Nanobody designs against a Planctomycetia colicin-like immunity protein

Target, a bacterial self-protective colicin-like immunity protein: MSQRLLKFAEDFLQRKTPVEDFVDAYADAWRTERDNNEILEDDPITSEKLSTFFCLVDLYKPDEDREDYEVDEAELRLRMQRVFDGELDEPNNR

Starting binder, a nanobody of 114 residues: QVQLVETGGGLVQPGGSLRLSCTASGFTFSINPMTWYRQAPGKQRELVAVILPSGIPINYTDSVRGRFTISRDNTKNMVYLQMNSLKPEDTAVYYCNVLAGPSWGQGTQVTVSS

The predicted pose of the binder on its target:
């Protein structure tokens, strides 16, 4: 099941999905897997990646008056790509 | 239903330290990312820190980086905020929450004053 979420994130990173079609859909799918206890079936590394993506999409704000902790599409993609490649997202990475 | 109880606030001098605690219930705590927010008078609520279910912090607002540390204890359903080198600008009501959660606790007041 979580391979679906990982593939969904990969498709977004490969620009197969526009950001506005991804962020809410990813967050909803992640919550559904949580509520169905499917997150507990993932290995710890995959579960951490998927939870990190959930946190990052929640920080997405396209508006230019966003707060310093919020991210635009470019930053979202950059941080998600690092996490997808096996790097943990570090606090306040710039 | 989700319940969040923040404690540990108080009056402290600049340069001092406080440790905030949050007791959470009404949801599966151990699989949810958790956050600390703060709201100063006349300002919007702002994010302070985010912590993954694994206990790894993934974000801090710039003004607290290096001074505040978010942590959690999944066996006790608790989130903490260790606040060091406090400044008057840190004066606010502090809230914990599950990420993007709709429910809020009462918060805990932190006042940093000479």
């Amino acid at each position: 099941m979580s391979q679906r979420l990982l593939k969904f994130a990969e498709d977004f990173l490969q620009r197969k999905t526009p950001v506005e079609d991804f962020v809410d859909a990813y967050a909803d799918a992640w919550r559904t897997e949580r509520d169905n206890n499917e997150i507990l079936e993932d290995d710890p590394i995959t579960s951490e990646k998927l939870s990190t993506f959930f946190c990052l999409v929640d920080l997405y704000k396209p508006d230019e008056d966003r707060e310093d902790y919020e991210v635009d599409e470019a930053e979202l993609r950059l941080r998600m790509q690092r996490v997808f490649d096996g790097e943990l997202d570090e606090p306040n990475n710039r | 239903q989700v319940q969040l109880v923040e404690t540990g606030g108080g009056l402290v001098q600049p340069g001092g330290s406080l440790r905030l605690s949050c007791t959470a219930s009404g949801f599966t705590f151990s699989i949810n990312p958790m956050t600390w927010y703060r709201q100063a008078p006349g300002k919007q609520r702002e994010l302070v820190a985010v912590i993954l279910p694994s206990g790894i912090p993934i974000n801090y607002t710039d003004s607290v980086r290096g001074r505040f540390t978010i942590s959690r204890d999944n066996t006790k359903n608790m989130v903490y905020l260790q606040m060091n080198s406090l400044k008057p600008e840190d004066t606010a009501v502090y809230y914990c929450n599950v990420l993007a959660g709709p429910s809020w606790g009462q918060g805990t007041q932190v006042t940093v004053s000479s």

The target site combined a helical surface, including Trp30, Arg34, Glu48, Cys55 and Asp58, with loops around Tyr69 and Pro91. The starting binder set CDR1 against Trp30 and Arg34, CDR2 along the helix from Glu48 to Cys55, CDR3 near Asp58, and its framework against the loops. Numbering is sequential along each chain and follows no antibody scheme. All structures and binding outcomes here were computed, not measured.

Candidate 1. For isoleucine 56 to arginine in CDR2, the predicted outcome was a large gain of affinity. Isoleucine had only grazed the target's Glu48 and Leu88. Arginine formed salt bridges with Glu48 and Glu90, packed on Leu88 and hydrogen-bonded to the Asp89 backbone. A long, positive side chain probably suited this acidic patch, and the replacement was kept.

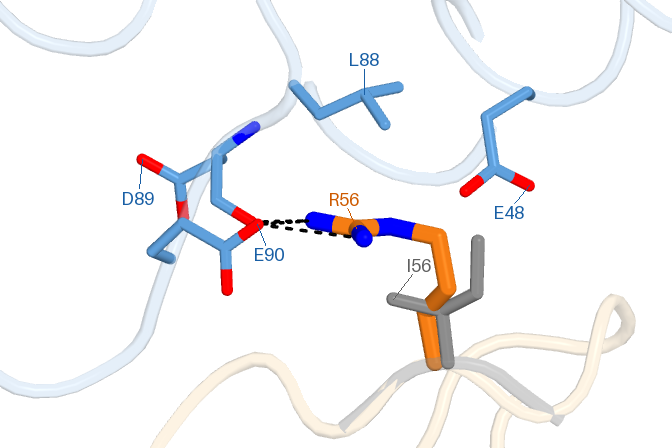
Isoleucine 56 (old side chain, gray) to arginine (new, orange), with target Glu48, Leu88, Asp89 and Glu90 (blue). The close-ups each come from a single predicted structure, whose polar contacts are dashed; some don't hold up in repeat predictions, and the text doesn't count them.

Candidate 2. The variant arginine 56 to tyrosine had lower predicted affinity than the best design so far. Tyrosine lay against the target's Leu88, Asp89 and Glu90 and retained the backbone hydrogen bond, but both salt bridges were gone. Packing apparently could not stand in for charge.

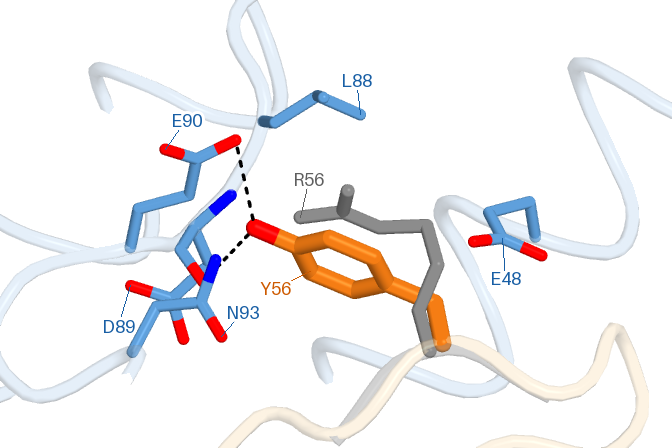
Arginine 56 to tyrosine, with target Glu48, Leu88, Asp89 and Glu90.

Candidate 3. Arginine 56 to glutamine came out as a loss for modelled binding. Polar but shorter and neutral, glutamine hardly reached the target's Glu48, Leu88 and Asp89. Nearby, the binder's Ile58 also lost its packing on target Thr52 and Leu56.

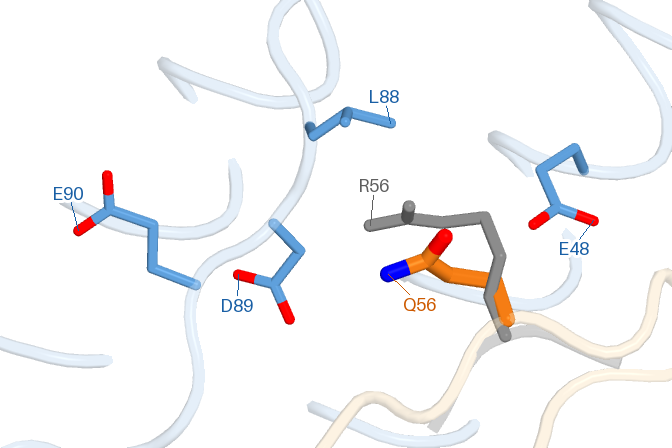
Arginine 56 to glutamine, beside target Glu48, Leu88, Asp89 and Glu90.

Candidate 4. With arginine 56 to asparagine, the binder was predicted to hold the target less tightly. One hydrogen bond to target Glu48 took the place of arginine's whole network. As with tyrosine and glutamine, the bond from binder Asn59 to target Arg79 also disappeared. Arginine stayed.

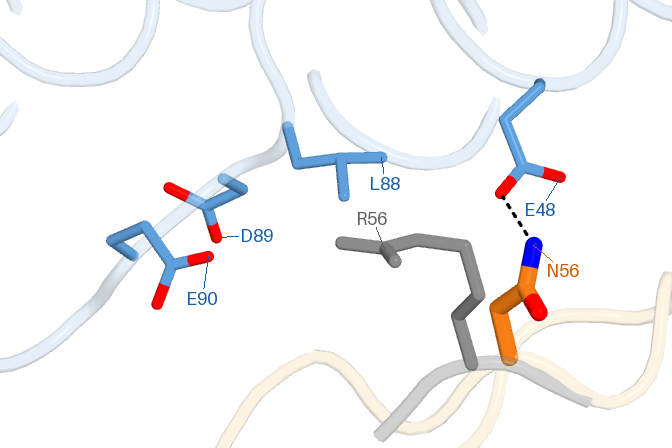
Arginine 56 to asparagine, near target Glu48, Leu88, Asp89 and Glu90.

Candidate 5. The computed verdict on serine 54 to alanine and proline 57 to isoleucine in CDR2, with leucine 99 to lysine in CDR3, was reduced binding. Alanine lacked the hydroxyl that had bonded to target Glu48, while position 57 remained peripheral. Lysine kept leucine's packing and added a salt bridge to target Asp58 and a backbone hydrogen bond to Arg34. Three packing contacts were lost elsewhere, and no single replacement could be blamed.

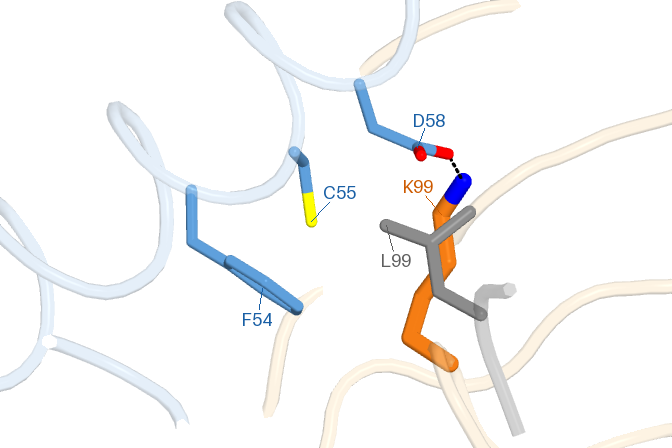
Leucine 99 to lysine, with target Phe54, Cys55 and Asp58.

Candidate 6. The predicted effect of leucine 52 to alanine in CDR2, judged against the best design so far, was a reduction in binding. Leucine had rested on the target's Ser51 and Thr52, whereas alanine only brushed Thr52. The small side chain probably left this part of the helix poorly covered.

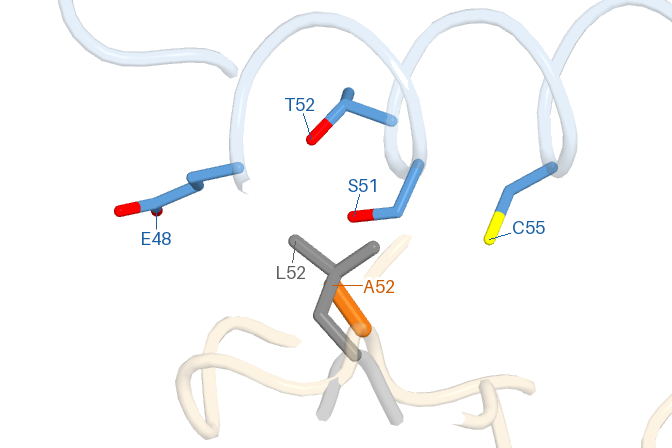
Leucine 52 to alanine, with target Glu48, Ser51, Thr52 and Cys55.

Candidate 7. For isoleucine 31 to tryptophan in CDR1, arginine 56 to tyrosine and isoleucine 58 to valine in CDR2, the predicted outcome was a large loss of affinity. Ile31 had packed on target Arg34 and Ile39, and Ile58 on Thr52, Cys55 and Leu56. The new complex could not be modelled reliably, so its contacts offered no explanation, although Tyr56 had already been unfavorable alone.

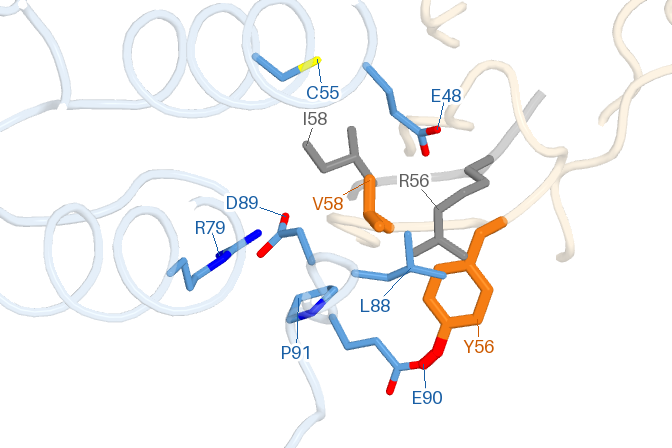
Isoleucine 58 to valine and arginine 56 to tyrosine, with target Glu48, Cys55, Arg79 and Glu90.

Candidate 8. The variant combining arginine 56 to isoleucine, isoleucine 58 to lysine and, in CDR3, valine 98 to serine fell far below the best design so far in predicted affinity. Again the binder's placement was too uncertain to interpret. Undoing the first gain and putting a charge at a hydrophobic contact were plausible causes. Val98 had only skimmed target Arg34.

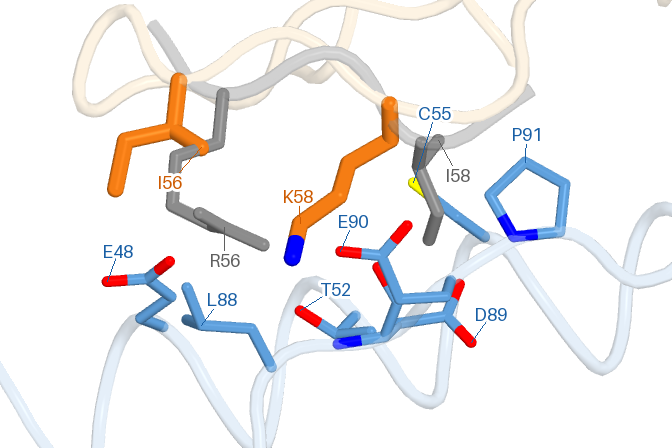
Isoleucine 58 to lysine and arginine 56 to isoleucine, with target Glu48, Thr52, Cys55 and Glu90.

Candidate 9. Isoleucine 58 to leucine came out as a gain for modelled binding and was carried forward. Leucine retained the packing on target Cys55 and the backbone hydrogen bond to Arg79, but lost Thr52 and Leu56. These contacts did not explain the gain. Leucine's different branching may simply have fitted more comfortably.

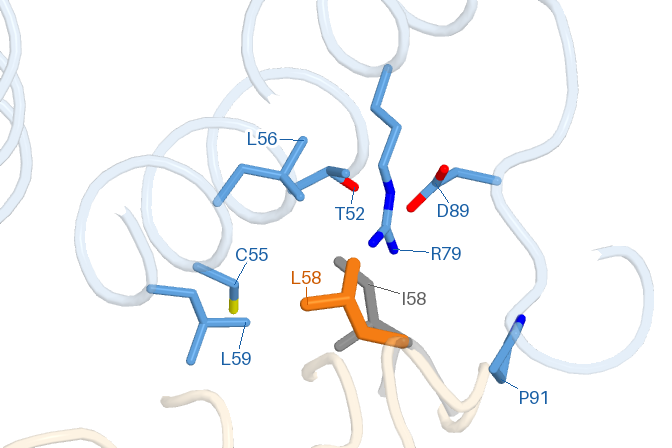
Isoleucine 58 to leucine, with target Thr52, Cys55, Leu56 and Arg79.

Candidate 10. With glycine 101 to tyrosine in CDR3, the binder was predicted to hold the target less tightly. Glycine had made no lasting contact, while tyrosine packed on target Arg34 and hydrogen-bonded to it. Binder Pro33 lost target Phe54, but other packing was gained, so the contacts left the decline unexplained.

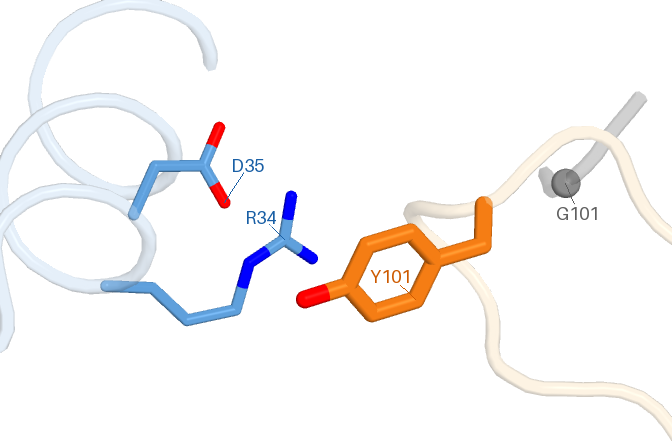
Glycine 101 to tyrosine, with target Arg34 and Asp35.

Candidate 11. The computed verdict on leucine 99 to proline was essentially unchanged binding. Leucine had packed on the target's Cys55 and Asp58, and proline met Phe54 instead. The exchange seemed roughly even, and leucine stayed.

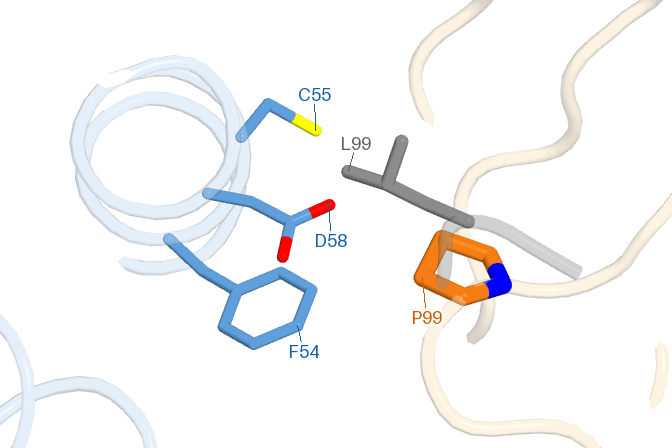
Leucine 99 to proline, with target Phe54, Cys55 and Asp58.

Candidate 12. The predicted effect of asparagine 32 to isoleucine in CDR1 was a reduction in binding. A hydrogen bond to target Arg34 gave way to packing alone, and the neighboring binder Ile31 shifted from Arg34 to Ile39. The charged arginine probably favored a polar partner here.

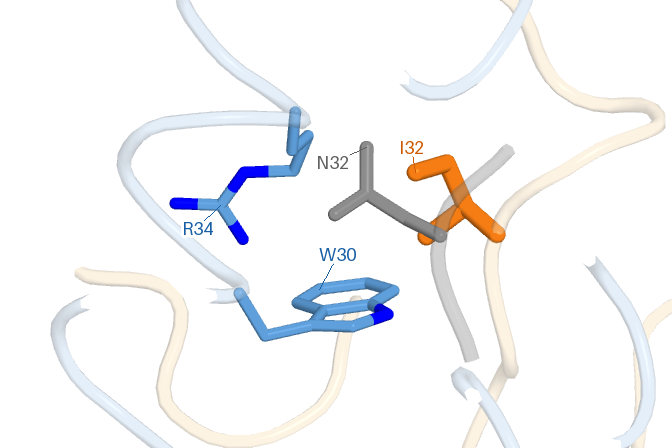
Asparagine 32 to isoleucine, with target Trp30 and Arg34.

Candidate 13. For valine 50 to tyrosine in CDR2, leucine 99 to proline and glycine 101 to tyrosine, the predicted outcome was a large gain of affinity. Valine had scarcely reached target Cys55, whereas Tyr50 packed on Cys55, Asp58 and Leu59 and hydrogen-bonded to Asp58. Pro99 made only light contact, Tyr101 lay on Arg34, and binder Ala100 gained packing on target Trp30. The two CDR3 replacements had not helped singly, which suggested a role for Tyr50 or for the combination. All three were kept.

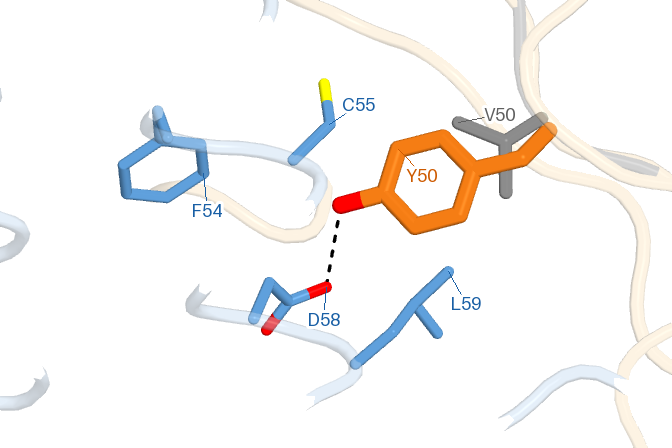
Valine 50 to tyrosine, with target Phe54, Cys55, Asp58 and Leu59.

Candidate 14. The variant tyrosine 101 to tryptophan had lower predicted affinity than the best design so far. Both rings packed on target Arg34, but farther away, binder Glu46 lost target Tyr69 and binder Arg65 lost target Asn92. The larger ring may have shifted the framework slightly.

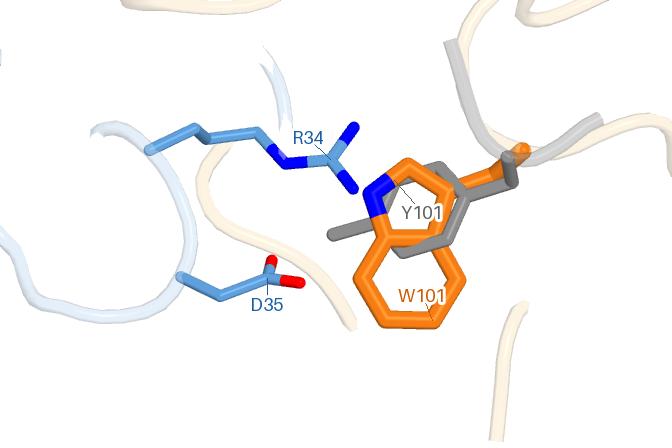
Tyrosine 101 to tryptophan, with target Arg34 and Asp35.

Candidate 15. Proline 33 to isoleucine in CDR1, asparagine 59 to leucine in CDR2 and tyrosine 101 to valine together came out as a large loss for modelled binding. Ile33 added target Ser51 and Phe54 to proline's contacts with Trp30 and Cys55. The binder's new Leu59 packed on Cys55 but lacked asparagine's hydrogen bonds to Arg79 and the Tyr69 backbone, and Val101 hardly met Arg34. The lost bonds were a plausible cause, though none of the replacements was isolated.

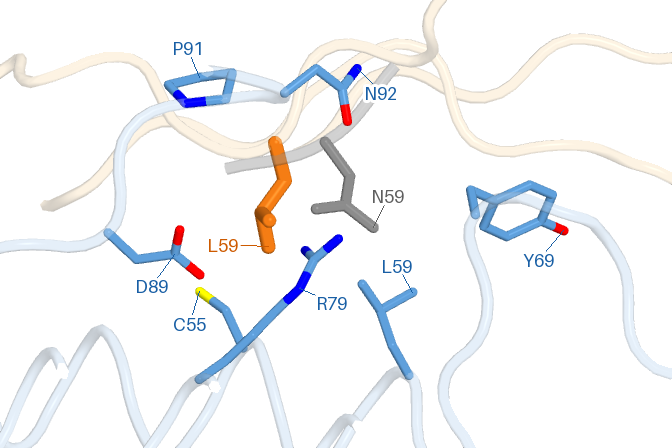
Asparagine 59 to leucine, with target Cys55, Leu59, Tyr69, Arg79 and Asn92.

Candidate 16. With isoleucine 31 to tyrosine, proline 33 to leucine and tyrosine 101 to phenylalanine, the binder was predicted to hold the target far less tightly. Tyr31 traded target Ile39 for Asn37, Leu33 added Phe54, and Phe101 stayed on Arg34. Binder Leu58 lost its backbone bond to target Arg79, hinting that a bulkier CDR1 had displaced CDR2.

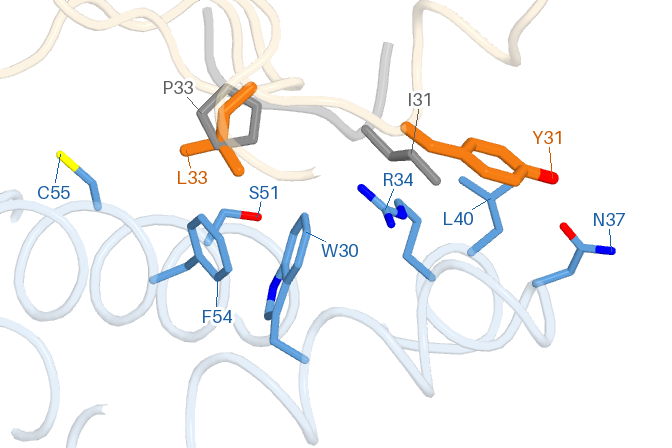
Isoleucine 31 to tyrosine and proline 33 to leucine, with target Trp30, Arg34, Asn37, Leu40 and Phe54.

Candidate 17. The computed verdict on proline 99 to tyrosine was greatly reduced binding. Where proline had made little contact, tyrosine packed on target Phe54 and Asp58 and hydrogen-bonded to Asp58 and, through its backbone, Arg34. However, binder Ala100 lost its packing on target Trp30 and its backbone bond to Arg31. Proline may have held CDR3 in a shape that placed Ala100 well.

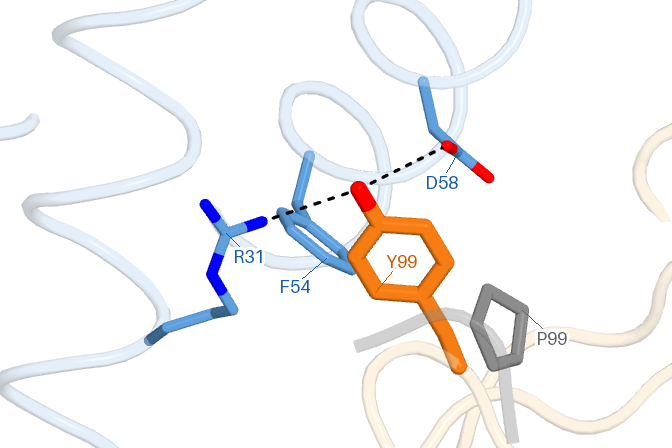
Proline 99 to tyrosine, with target Arg31, Phe54 and Asp58.

Candidate 18. The predicted effect of isoleucine 31 to leucine, proline 33 to isoleucine and leucine 52 to methionine was a large reduction in binding. Leu31 kept target Leu40 and made a backbone bond to Arg34, but stopped packing on Arg34 and Ile39. Ile33 again added Ser51 and Phe54, and Met52 traded Cys55 for Ser51. Binder Asn32 lost its bond to target Arg34, suggesting a disturbed CDR1, but the cause could not be singled out.

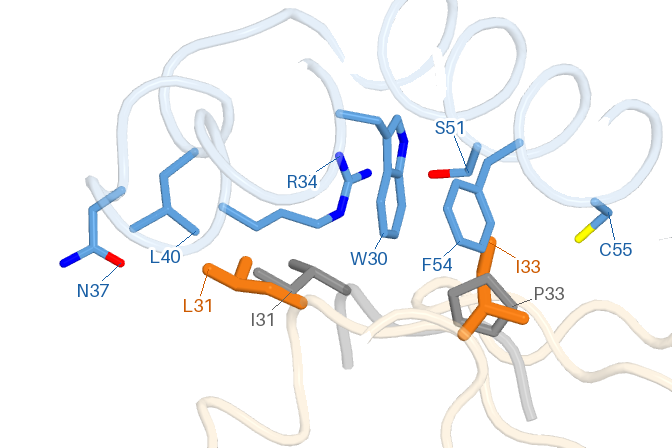
Proline 33 to isoleucine and isoleucine 31 to leucine, with target Trp30, Arg34, Leu40, Ser51 and Phe54.

Candidate 19. For tyrosine 50 to asparagine, the predicted outcome was a loss of affinity. Asparagine only grazed the target's Cys55 and Leu59 and made no bond to Asp58, while binder Leu58 lost its backbone bond to target Arg79. This supported a contribution from tyrosine's reach and ring.

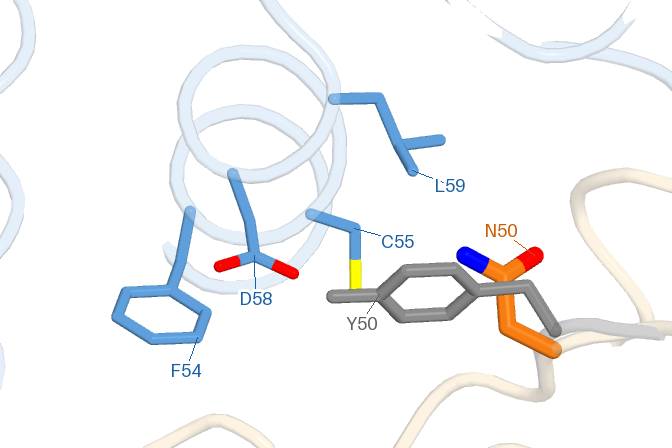
Tyrosine 50 to asparagine, with target Phe54, Cys55, Asp58 and Leu59.

The best design overall was candidate 13, which differed from the start by Tyr50, Arg56, Leu58, Pro99 and Tyr101. It had a confidently modelled interface and far better predicted binding than the starting nanobody.

Final binder: QVQLVETGGGLVQPGGSLRLSCTASGFTFSINPMTWYRQAPGKQRELVAYILPSGRPLNYTDSVRGRFTISRDNTKNMVYLQMNSLKPEDTAVYYCNVPAYPSWGQGTQVTVSS

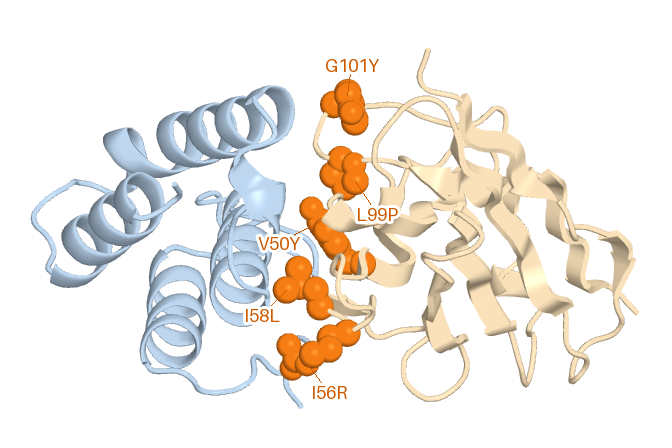
The final complex, with the target in pale blue, the binder in pale orange and the side chains that differ from the start as orange spheres.

The predictions favored an interface centered on CDR2. Binder position 56 did best with a long, positive side chain near the target's acidic residues, although in the final model arginine retained only its contacts with Leu88 and the Asp89 backbone. Around target Cys55, they favored aliphatic leucines at binder positions 52 and 58, and a tyrosine at 50 that could both pack and hydrogen-bond to Asp58. The binder's polar Asn32 suited target Arg34, while Ser54 and Asn59 supplied hydrogen bonds to target Glu48, Tyr69 and Arg79, though neither was varied alone. In CDR3, Pro99 and Tyr101 were favored in the company of Tyr50, with the Ala100 backbone bonded to target Arg31 and Arg34.

The predictions argued against neutral residues at binder position 56, small ones at 50 or 52, a hydrophobic one at 32, tyrosine at 99 and tryptophan at 101. Every candidate that replaced Ile31 or Pro33 fared much worse, but always with other replacements present. Extra contacts at one position were not enough, and they often came with the loss of existing packing or hydrogen bonds elsewhere.